# Side-chain substitutions in a nanobody against a FeoA-like protein

The target is a ferrous iron transporter FeoA-like domain-containing protein from Eubacteriales.

Target sequence: MYSLVDASLNTLHTIKWNICSDEKMSLLEKLGLVQGAKVSVIASYFGNVIVSVNGKRIAIEKDTAERVKV

Starting nanobody, numbered sequentially along the chain: EVQLVESGGGVVQPGGSLRLSCAASGFTFSRNSMYWYRQAAGIERELIASITASGSTDYVDSVKGRFTISRDNSENTMYLQMNSLRAEDTGLYYCAKRRSILGIAVLDEGPNFYWGQGTLVTVSS

Predicted complex (target, then binder):
Amino acid sequence: MYSLVDASLNTLHTIKWNICSDEKMSLLEKLGLVQGAKVSVIASYFGNVIVSVNGKRIAIEKDTAERVKV
Amino acid sequence: EVQLVESGGGVVQPGGSLRLSCAASGFTFSRNSMYWYRQAAGIERELIASITASGSTDYVDSVKGRFTISRDNSENTMYLQMNSLRAEDTGLYYCAKRRSILGIAVLDEGPNFYWGQGTLVTVSS
Repeated sequence: MYSLVDASLNTLHTIKWNICSDEKMSLLEKLGLVQGAKVSVIASYFGNVIVSVNGKRIAIEKDTAERVKV
Repeated sequence: EVQLVESGGGVVQPGGSLRLSCAASGFTFSRNSMYWYRQAAGIERELIASITASGSTDYVDSVKGRFTISRDNSENTMYLQMNSLRAEDTGLYYCAKRRSILGIAVLDEGPNFYWGQGTLVTVSS
């Protein structure tokens, strides 16, 4: 198990869980970043990631990306 | 409404030091990652340093060990301490904030960053 920060680029990962605040969790859920969701990490820089999920590209800052496990 | 104002640039000799400041308003500073970019003549802006809301920092290799990014959340201000300056550090320095909510942004919905107007750093002998 590892975070989005350490996930291999351009491959499909399944979200296992996250340990974000309730505010962040609600936002992530609205964007489709829920347990069981398939995501692809398309770019990474300074621990920040850009992911593709449900046809959307979403930038996630390092502090949050570290807490999303795949 | 988001405003970023850089200051502290100037003319300095090689080996010298400068401290840049970025005064921020129009958002909850303490909850946002902040970035320093620079732009030399004829080159696109390059990211040089970042600091997260929690205070974790990252740097490109060309400035590691010479530049230090920091923040003061009580003053809504980010800093860049630049030491051992070289001629290649000459350029316009920008602070930046990603357009995001809680560190999360959908990239297909407008500009990705807010920028200041920049502060000029000239390193010349």

All structures and binding outcomes here are computational predictions, and none has been measured.

## 1. Ser50Arg/Ser54Arg

With Ser50Arg/Ser54Arg, predicted affinity is diminished relative to the starting design, our first baseline. Two small hydroxyl side chains in the binder's CDR2 give way to long, positively charged ones. Neither design settles into a reliable position on the target, so there are no contacts to explain the difference. Both serines stay.

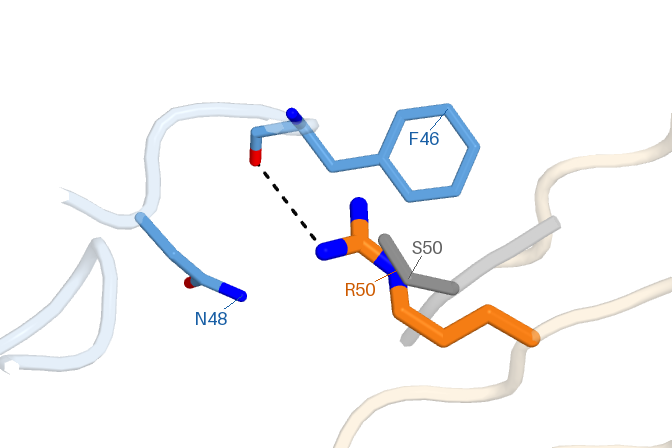
Ser50Arg, with the old side chain in gray, the new one in orange, and target residues Phe46 and Asn48 in blue. These views use one predicted model apiece and draw its polar contacts as dashes; the text follows the consensus of the predictions, so the two can differ.

## 2. Gly103Tyr

In the presence of Gly103Tyr, modelled binding appears weaker than the baseline's. Tyrosine adds an aromatic ring to CDR3 and restricts a backbone that glycine leaves flexible. Either effect could matter, but the binding mode is uncertain both before and after, and the substitution is dropped.

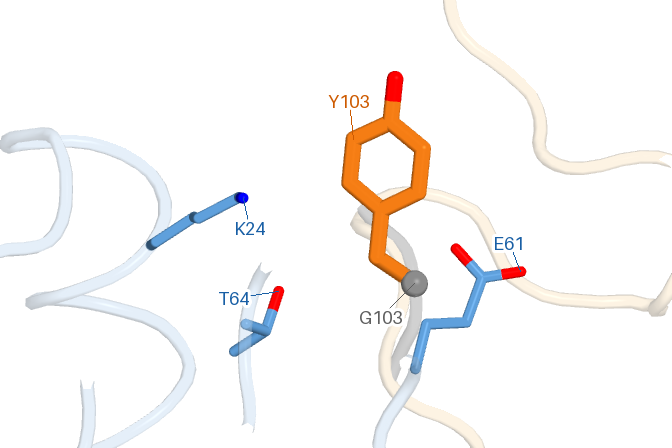
Gly103Tyr with target residues Lys24, Glu61 and Thr64.

## 3. Gly103Arg/Ile104Tyr

Gly103Arg/Ile104Tyr is predicted to weaken binding. The pair puts a positive charge and a phenol ring side by side in CDR3, making this stretch bulkier and more polar. There is still no dependable model of the complex, and the loss cannot be assigned to either substitution. The starting design remains the baseline.

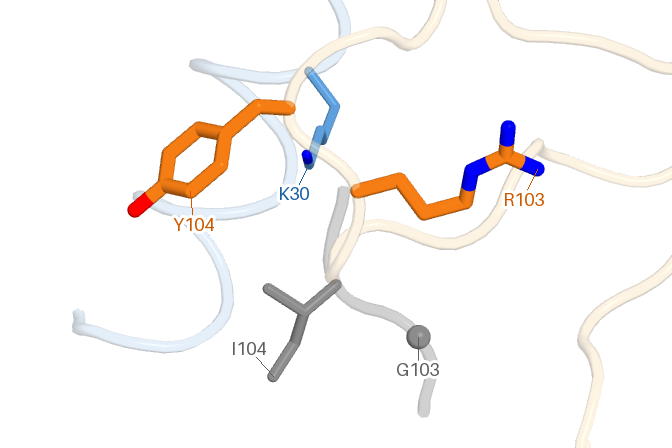
Gly103Arg/Ile104Tyr with target Lys30, the old binder superposed on the new pose.

## 4. Ile104Arg

Following Ile104Arg, computed affinity decreases from the baseline. Like the tyrosine before it, arginine replaces a branched hydrocarbon in CDR3 with something larger and more polar. That may point to a preference for an aliphatic residue, though without a trustworthy pose the inference is tentative. The binder keeps Ile104.

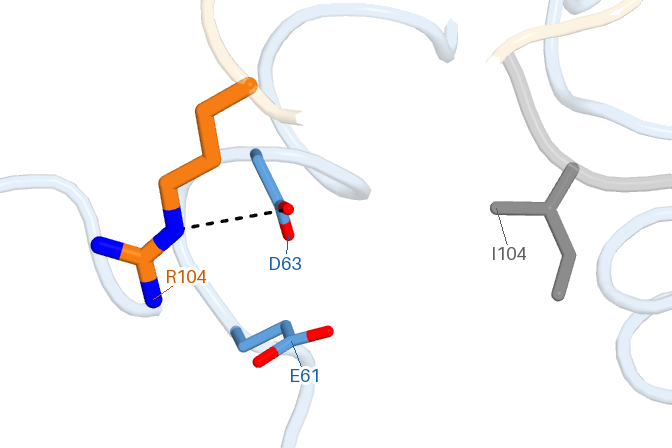
Ile104Arg with target Glu61 and Asp63, the old binder superposed on the new pose.

## 5. Ile101Thr/Ala105Leu

Should the binder carry Ile101Thr/Ala105Leu, its affinity is expected to rise above the baseline's. The complex now has a well-defined arrangement. In CDR3, Thr101 rests against Leu27 on a target helix, while Leu105 makes a main-chain hydrogen bond to the backbone of Ala59 on a target strand.

On either side, binder Gly103 and Leu107 bond to the backbones of target Glu61 and Arg57, respectively, so the loop runs along the target much like an added strand. Leucine may favor that extended shape more than alanine does, and threonine may suit a partly exposed site better than isoleucine. Since they arrive together, neither can take the credit alone. Both are carried into the new baseline.

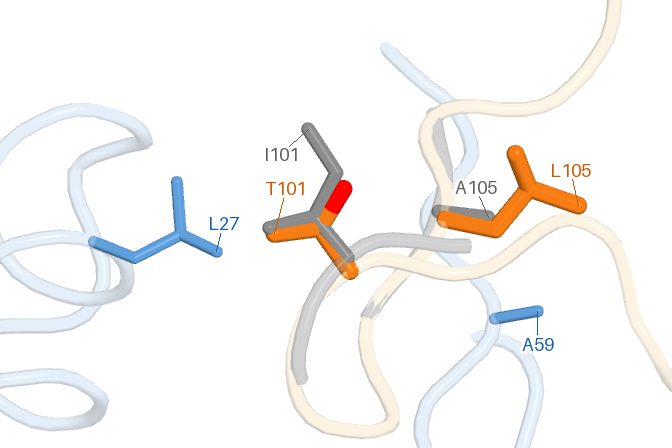
Ile101Thr/Ala105Leu with target Leu27 and Ala59.

## 6. Ser33Val

Ser33Val leaves predicted affinity far below the baseline. The binder's Ser33, in CDR1, hydrogen-bonds to target Glu61, the same loop residue that the CDR3 backbone engages. With valine, the binder no longer has a reliable placement. A plausible reading is that a branched, nonpolar side chain with no hydroxyl is a poor neighbor for this glutamate. Serine is retained.

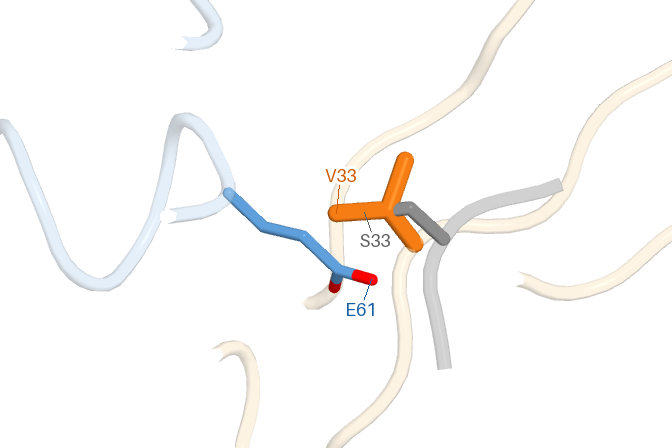
Ser33Val with target Glu61.

## 7. Leu107Asp

With Leu107Asp present, binding appears diminished in the model. In the baseline, this CDR3 leucine lies against target Ile50, Arg57 and Ala59, and its backbone pairs with that of Arg57. Isoleucine, alanine and the aliphatic stem of arginine offer a largely nonpolar surface, which probably suits a short carboxylate poorly despite the positive charge nearby. The variant's pose is uncertain, and leucine stays.

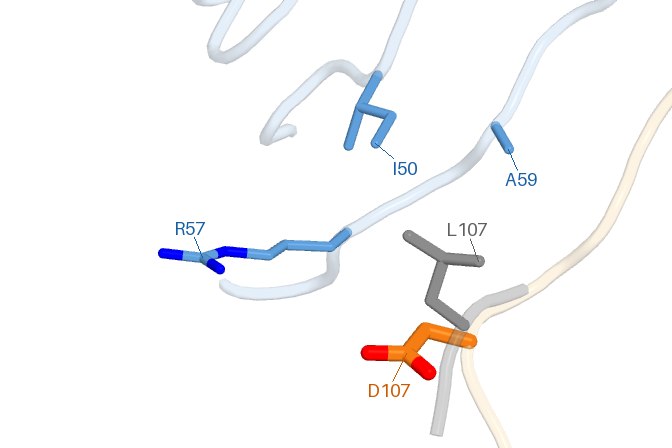
Leu107Asp with target Ile50, Arg57 and Ala59.

## 8. Ser50Ala

The calculation predicts that Ser50Ala weakens binding. Binder Ser50 sits in CDR2 against the ring of target Phe46, and removing its hydroxyl leaves the complex poorly defined. Alanine would ordinarily be comfortable beside an aromatic ring, so that contact does not explain the loss. The baseline is unchanged.

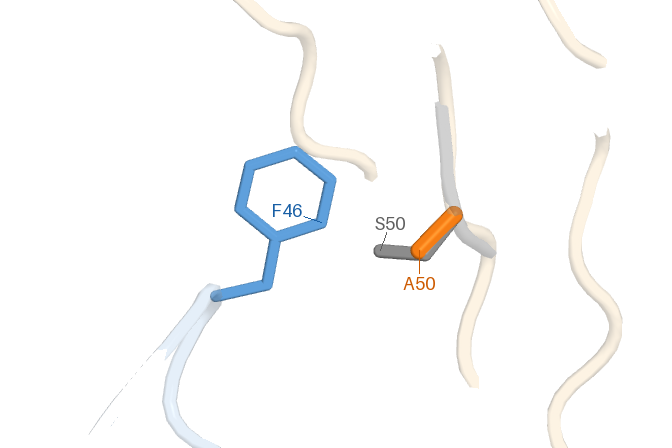
Ser50Ala with target Phe46, the variant superposed on the earlier design's pose.

## 9. Arg31Leu

Modelled affinity falls from the baseline after Arg31Leu. The CDR1 arginine forms a salt bridge with Glu23 on a target helix, an interaction that neutral leucine cannot make. Losing this charge pair is a likely cause, although the variant is not placed well enough to show what leucine does instead. Arginine is kept.

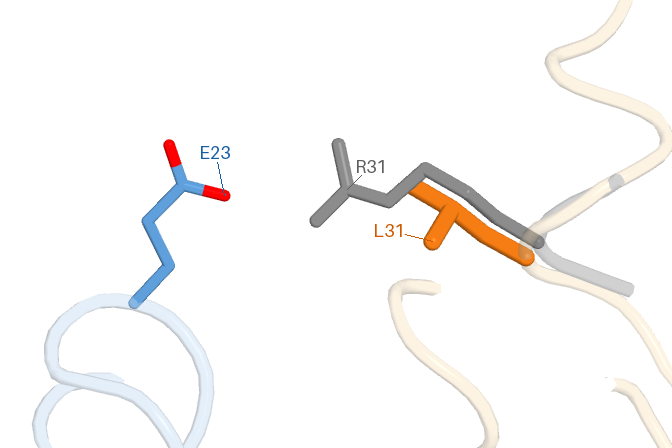
Arg31Leu with target Glu23.

## 10. Ser33Val/Asp58Asn

If the binder carries Ser33Val/Asp58Asn, its affinity is expected to fall sharply. In the baseline, binder Ser33 hydrogen-bonds to target Glu61, while Asp58 in CDR2 touches target Phe46 and forms a salt bridge with target Lys62. Asparagine preserves the aspartate's shape but removes its charge, and the variant has no convincing binding mode.

Ser33Val alone already causes a large predicted loss, so this says little about the value of the salt bridge. Neither substitution goes forward.

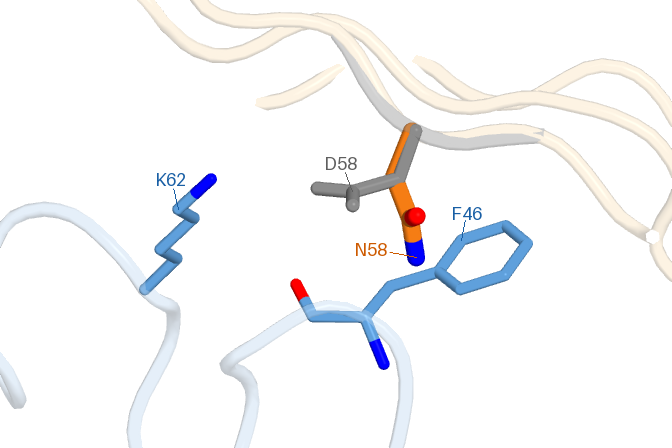
Asp58Asn with target Phe46 and Lys62, the variant superposed on the earlier design's pose.

## 11. Gly103Ile

For Gly103Ile, predicted affinity is greatly diminished against the baseline. Binder Gly103 shares a main-chain hydrogen bond with target Glu61, bringing the two backbones close together. A β-branched side chain may crowd that approach or disfavor the backbone angles it needs, which would also fit the earlier tyrosine and arginine variants. No reliable pose survives, and glycine stays.

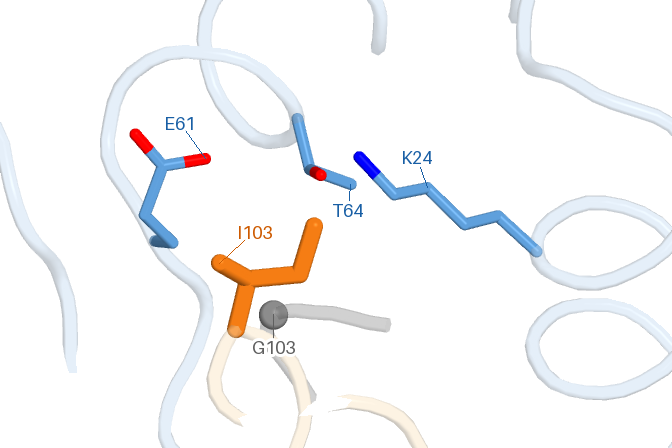
Gly103Ile with target Lys24, Glu61 and Thr64.

## 12. Phe113Tyr

In the presence of Phe113Tyr, computed binding appears enhanced. The phenylalanine, late in CDR3, has no persistent contact with the target, whereas tyrosine just grazes target Tyr45. So light a touch hardly explains the gain. The added hydroxyl may suit a solvent-exposed rim or help the loop hold its shape, but both ideas are conjecture. Tyr113 joins Thr101 and Leu105 in the baseline.

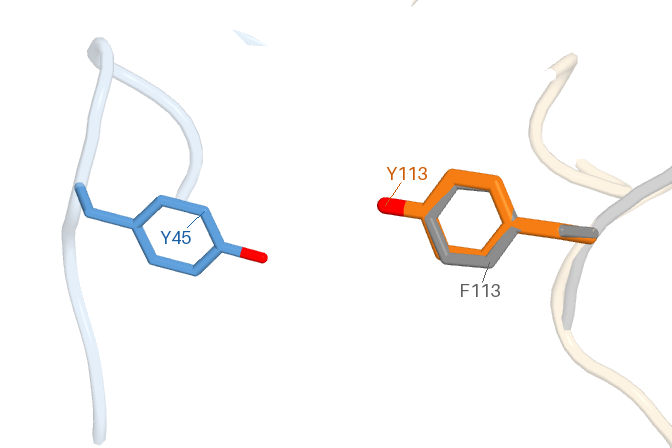
Phe113Tyr with target Tyr45.

## 13. Ser33Glu/Leu105Phe

Ser33Glu/Leu105Phe is predicted to weaken binding severely. In the current baseline, binder Ser33 only brushes target Glu61, and binder Leu105 keeps its backbone hydrogen bond to target Ala59. The variant cannot be placed with confidence.

Glutamate at position 33 would bring like charges together, while a rigid ring at 105 could disturb the backbone pairing. Either might be responsible, and both are discarded. With the serine's contact now so slight, its value may lie in being small and neutral as much as in hydrogen bonding.

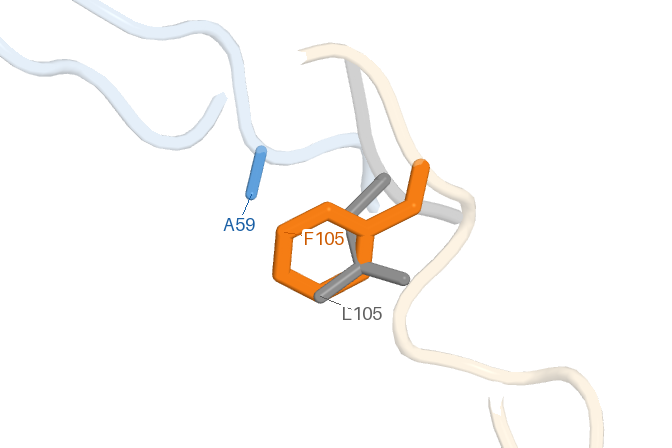
Leu105Phe with target Ala59.

## 14. Ser100Thr/Leu102Arg

Following Ser100Thr/Leu102Arg, predicted affinity decreases relative to the baseline. In CDR3, Thr100 preserves the serine's hydrogen bond to target Glu61 and adds packing against it. Binder Arg102, like the leucine, lies against target Glu23 and Lys24 and makes a backbone hydrogen bond to target Thr64. It also gains a salt bridge with Glu23.

The contacts look richer and so do not account for the loss. Perhaps stripping water from the arginine, close to a target lysine, costs more than the salt bridge returns, but the threonine's effect cannot be separated out. The binder keeps Ser100 and Leu102.

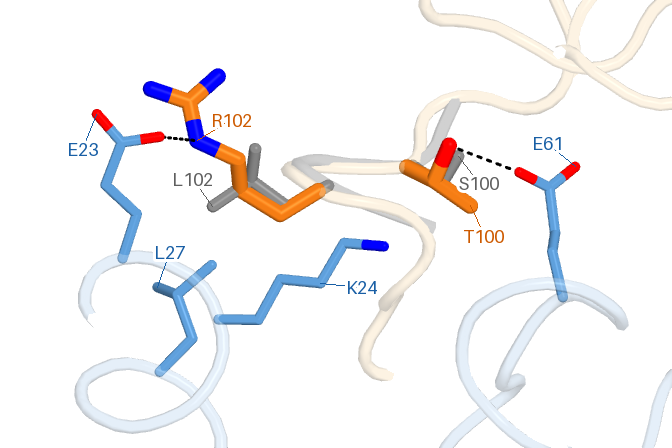
Ser100Thr/Leu102Arg with target Glu23, Lys24, Leu27 and Glu61.

## 15. Arg98Leu

Should the binder carry Arg98Leu, its affinity is predicted to rise. Both side chains, near the start of CDR3, sit against target Glu61. One might expect arginine to be the better partner for a glutamate, but here it packs without forming a salt bridge. Leucine plausibly fills the space at lower cost, having fewer rotatable bonds to immobilize and no charge to desolvate. Leu98 enters the baseline.

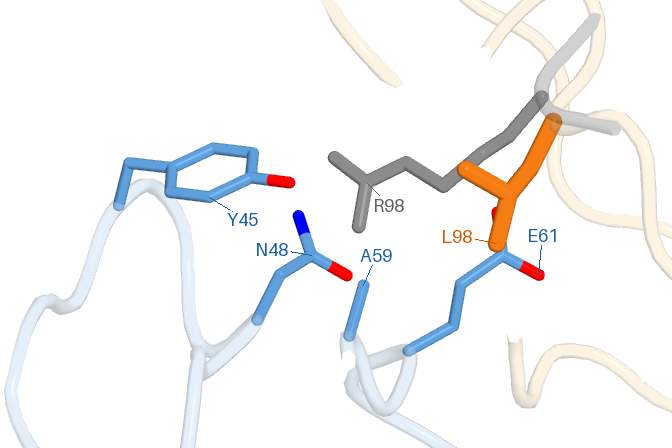
Arg98Leu with target Tyr45, Asn48, Ala59 and Glu61.

## 16. Leu98Tyr

With Leu98Tyr, modelled affinity is lower than the baseline's. Tyrosine maintains the leucine's contact with target Glu61, reaches target Ala59 and hydrogen-bonds to target Tyr45. These additions do not explain a loss. Since arginine and tyrosine both reach farther than leucine and both fare worse, the site may accommodate a medium-sized side chain more easily. Leucine is retained.

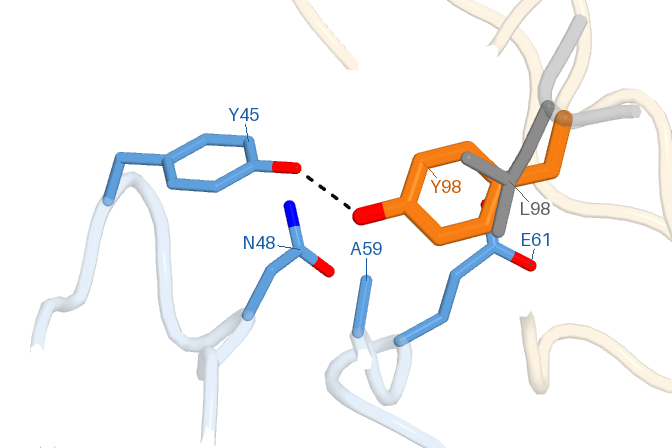
Leu98Tyr with target Tyr45, Asn48, Ala59 and Glu61.

## 17. Leu98Val/Leu107Phe

When Leu98Val/Leu107Phe is present, predicted binding appears much weaker. In the baseline, binder Leu98 meets target Glu61, and binder Leu107 covers target Ile50, Arg57 and Ala59 while bonding to the Arg57 backbone. Both replacements remain hydrophobic, yet the binding mode becomes uncertain, which suggests that shape matters.

Valine may be too short at 98, or phenylalanine too bulky at 107 to let the backbones pair. This variant cannot distinguish the two possibilities, and both leucines stay.

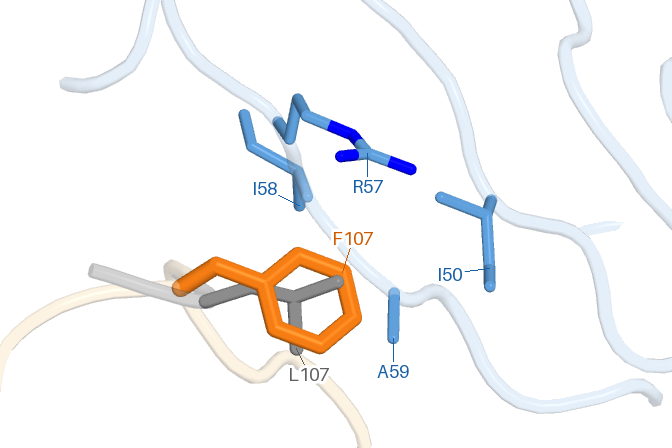
Leu107Phe with target Ile50, Arg57, Ile58 and Ala59.

## 18. Gly103Leu

Gly103Leu is computed to weaken binding greatly relative to the baseline. The glycine's main-chain hydrogen bond to target Glu61 is again at stake, and again the variant lacks a dependable pose. Leucine is not β-branched, so branching near the backbone cannot be the whole problem at this position. Every replacement tried here accompanies a loss, suggesting a need for glycine's small size or conformational freedom. The substitution is rejected.

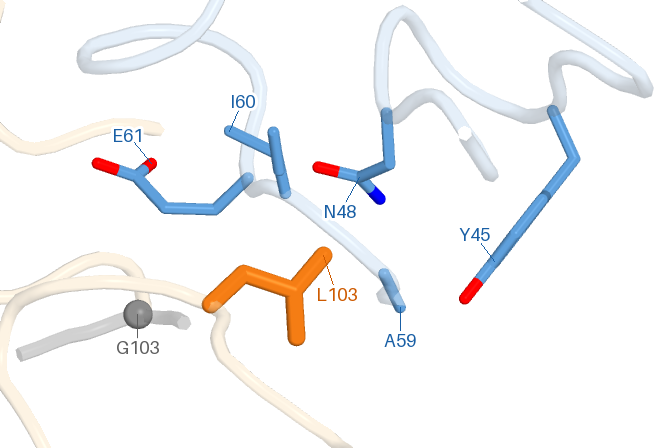
Gly103Leu with target Tyr45, Asn48, Ala59, Ile60 and Glu61.

## The resulting design and what the target favors

The best design overall is variant 15, which carries Arg98Leu/Ile101Thr/Ala105Leu/Phe113Tyr, all in CDR3. It is predicted to bind far better than the starting nanobody, and its interface is modelled with confidence.

Final sequence: EVQLVESGGGVVQPGGSLRLSCAASGFTFSRNSMYWYRQAAGIERELIASITASGSTDYVDSVKGRFTISRDNSENTMYLQMNSLRAEDTGLYYCAKLRSTLGILVLDEGPNYYWGQGTLVTVSS

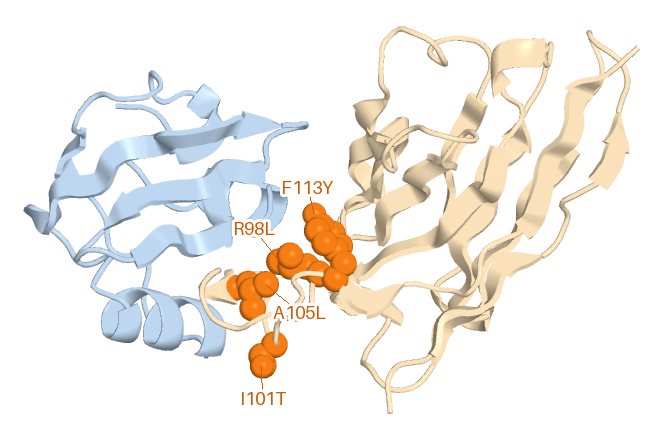
The whole final complex, with the target in pale blue, the binder in pale orange and the side chains that differ from the start as orange spheres.

The predictions favor a CDR3 that pairs backbone to backbone with the target, through binder Gly103, Leu105 and Leu107 against target Glu61, Ala59 and Arg57. Aliphatic side chains surround this pairing. Binder Leu102, Ile104 and Val106 together cover the target's helical residues Glu23, Lys24, Leu27, Leu28, Leu31 and Thr64, while binder Leu107 lies on the strand surface around target Ile50. Near target Glu61, the preference is for leucine at binder position 98 and serine at 33, with binder Tyr35 supplying a hydrogen bond.

CDR2 provides a more polar patch. Its Thr52, Ser54 and the backbone of Ala53 hydrogen-bond to target Asp63, and its Ser56 and Asp58 engage target Lys62. Target Phe46 nestles against binder Ser50 and Asp58 and the framework residues Leu47 and Val60. Most of these positions are never varied alone, so their importance rests on the modelled structure. Single substitutions do support Arg31, Ser50 and Tyr113 in the binder, whereas Thr101 and Leu105 are supported as a pair.

The predictions argue most strongly against adding a bulky side chain at binder position 103 or putting valine at 33. They also disfavor aspartate at 107, arginine at 104 and side chains longer than leucine at 98. On this target they appear to reward an undisturbed backbone pairing and well-sized aliphatic side chains more than an extra hydrogen bond or salt bridge.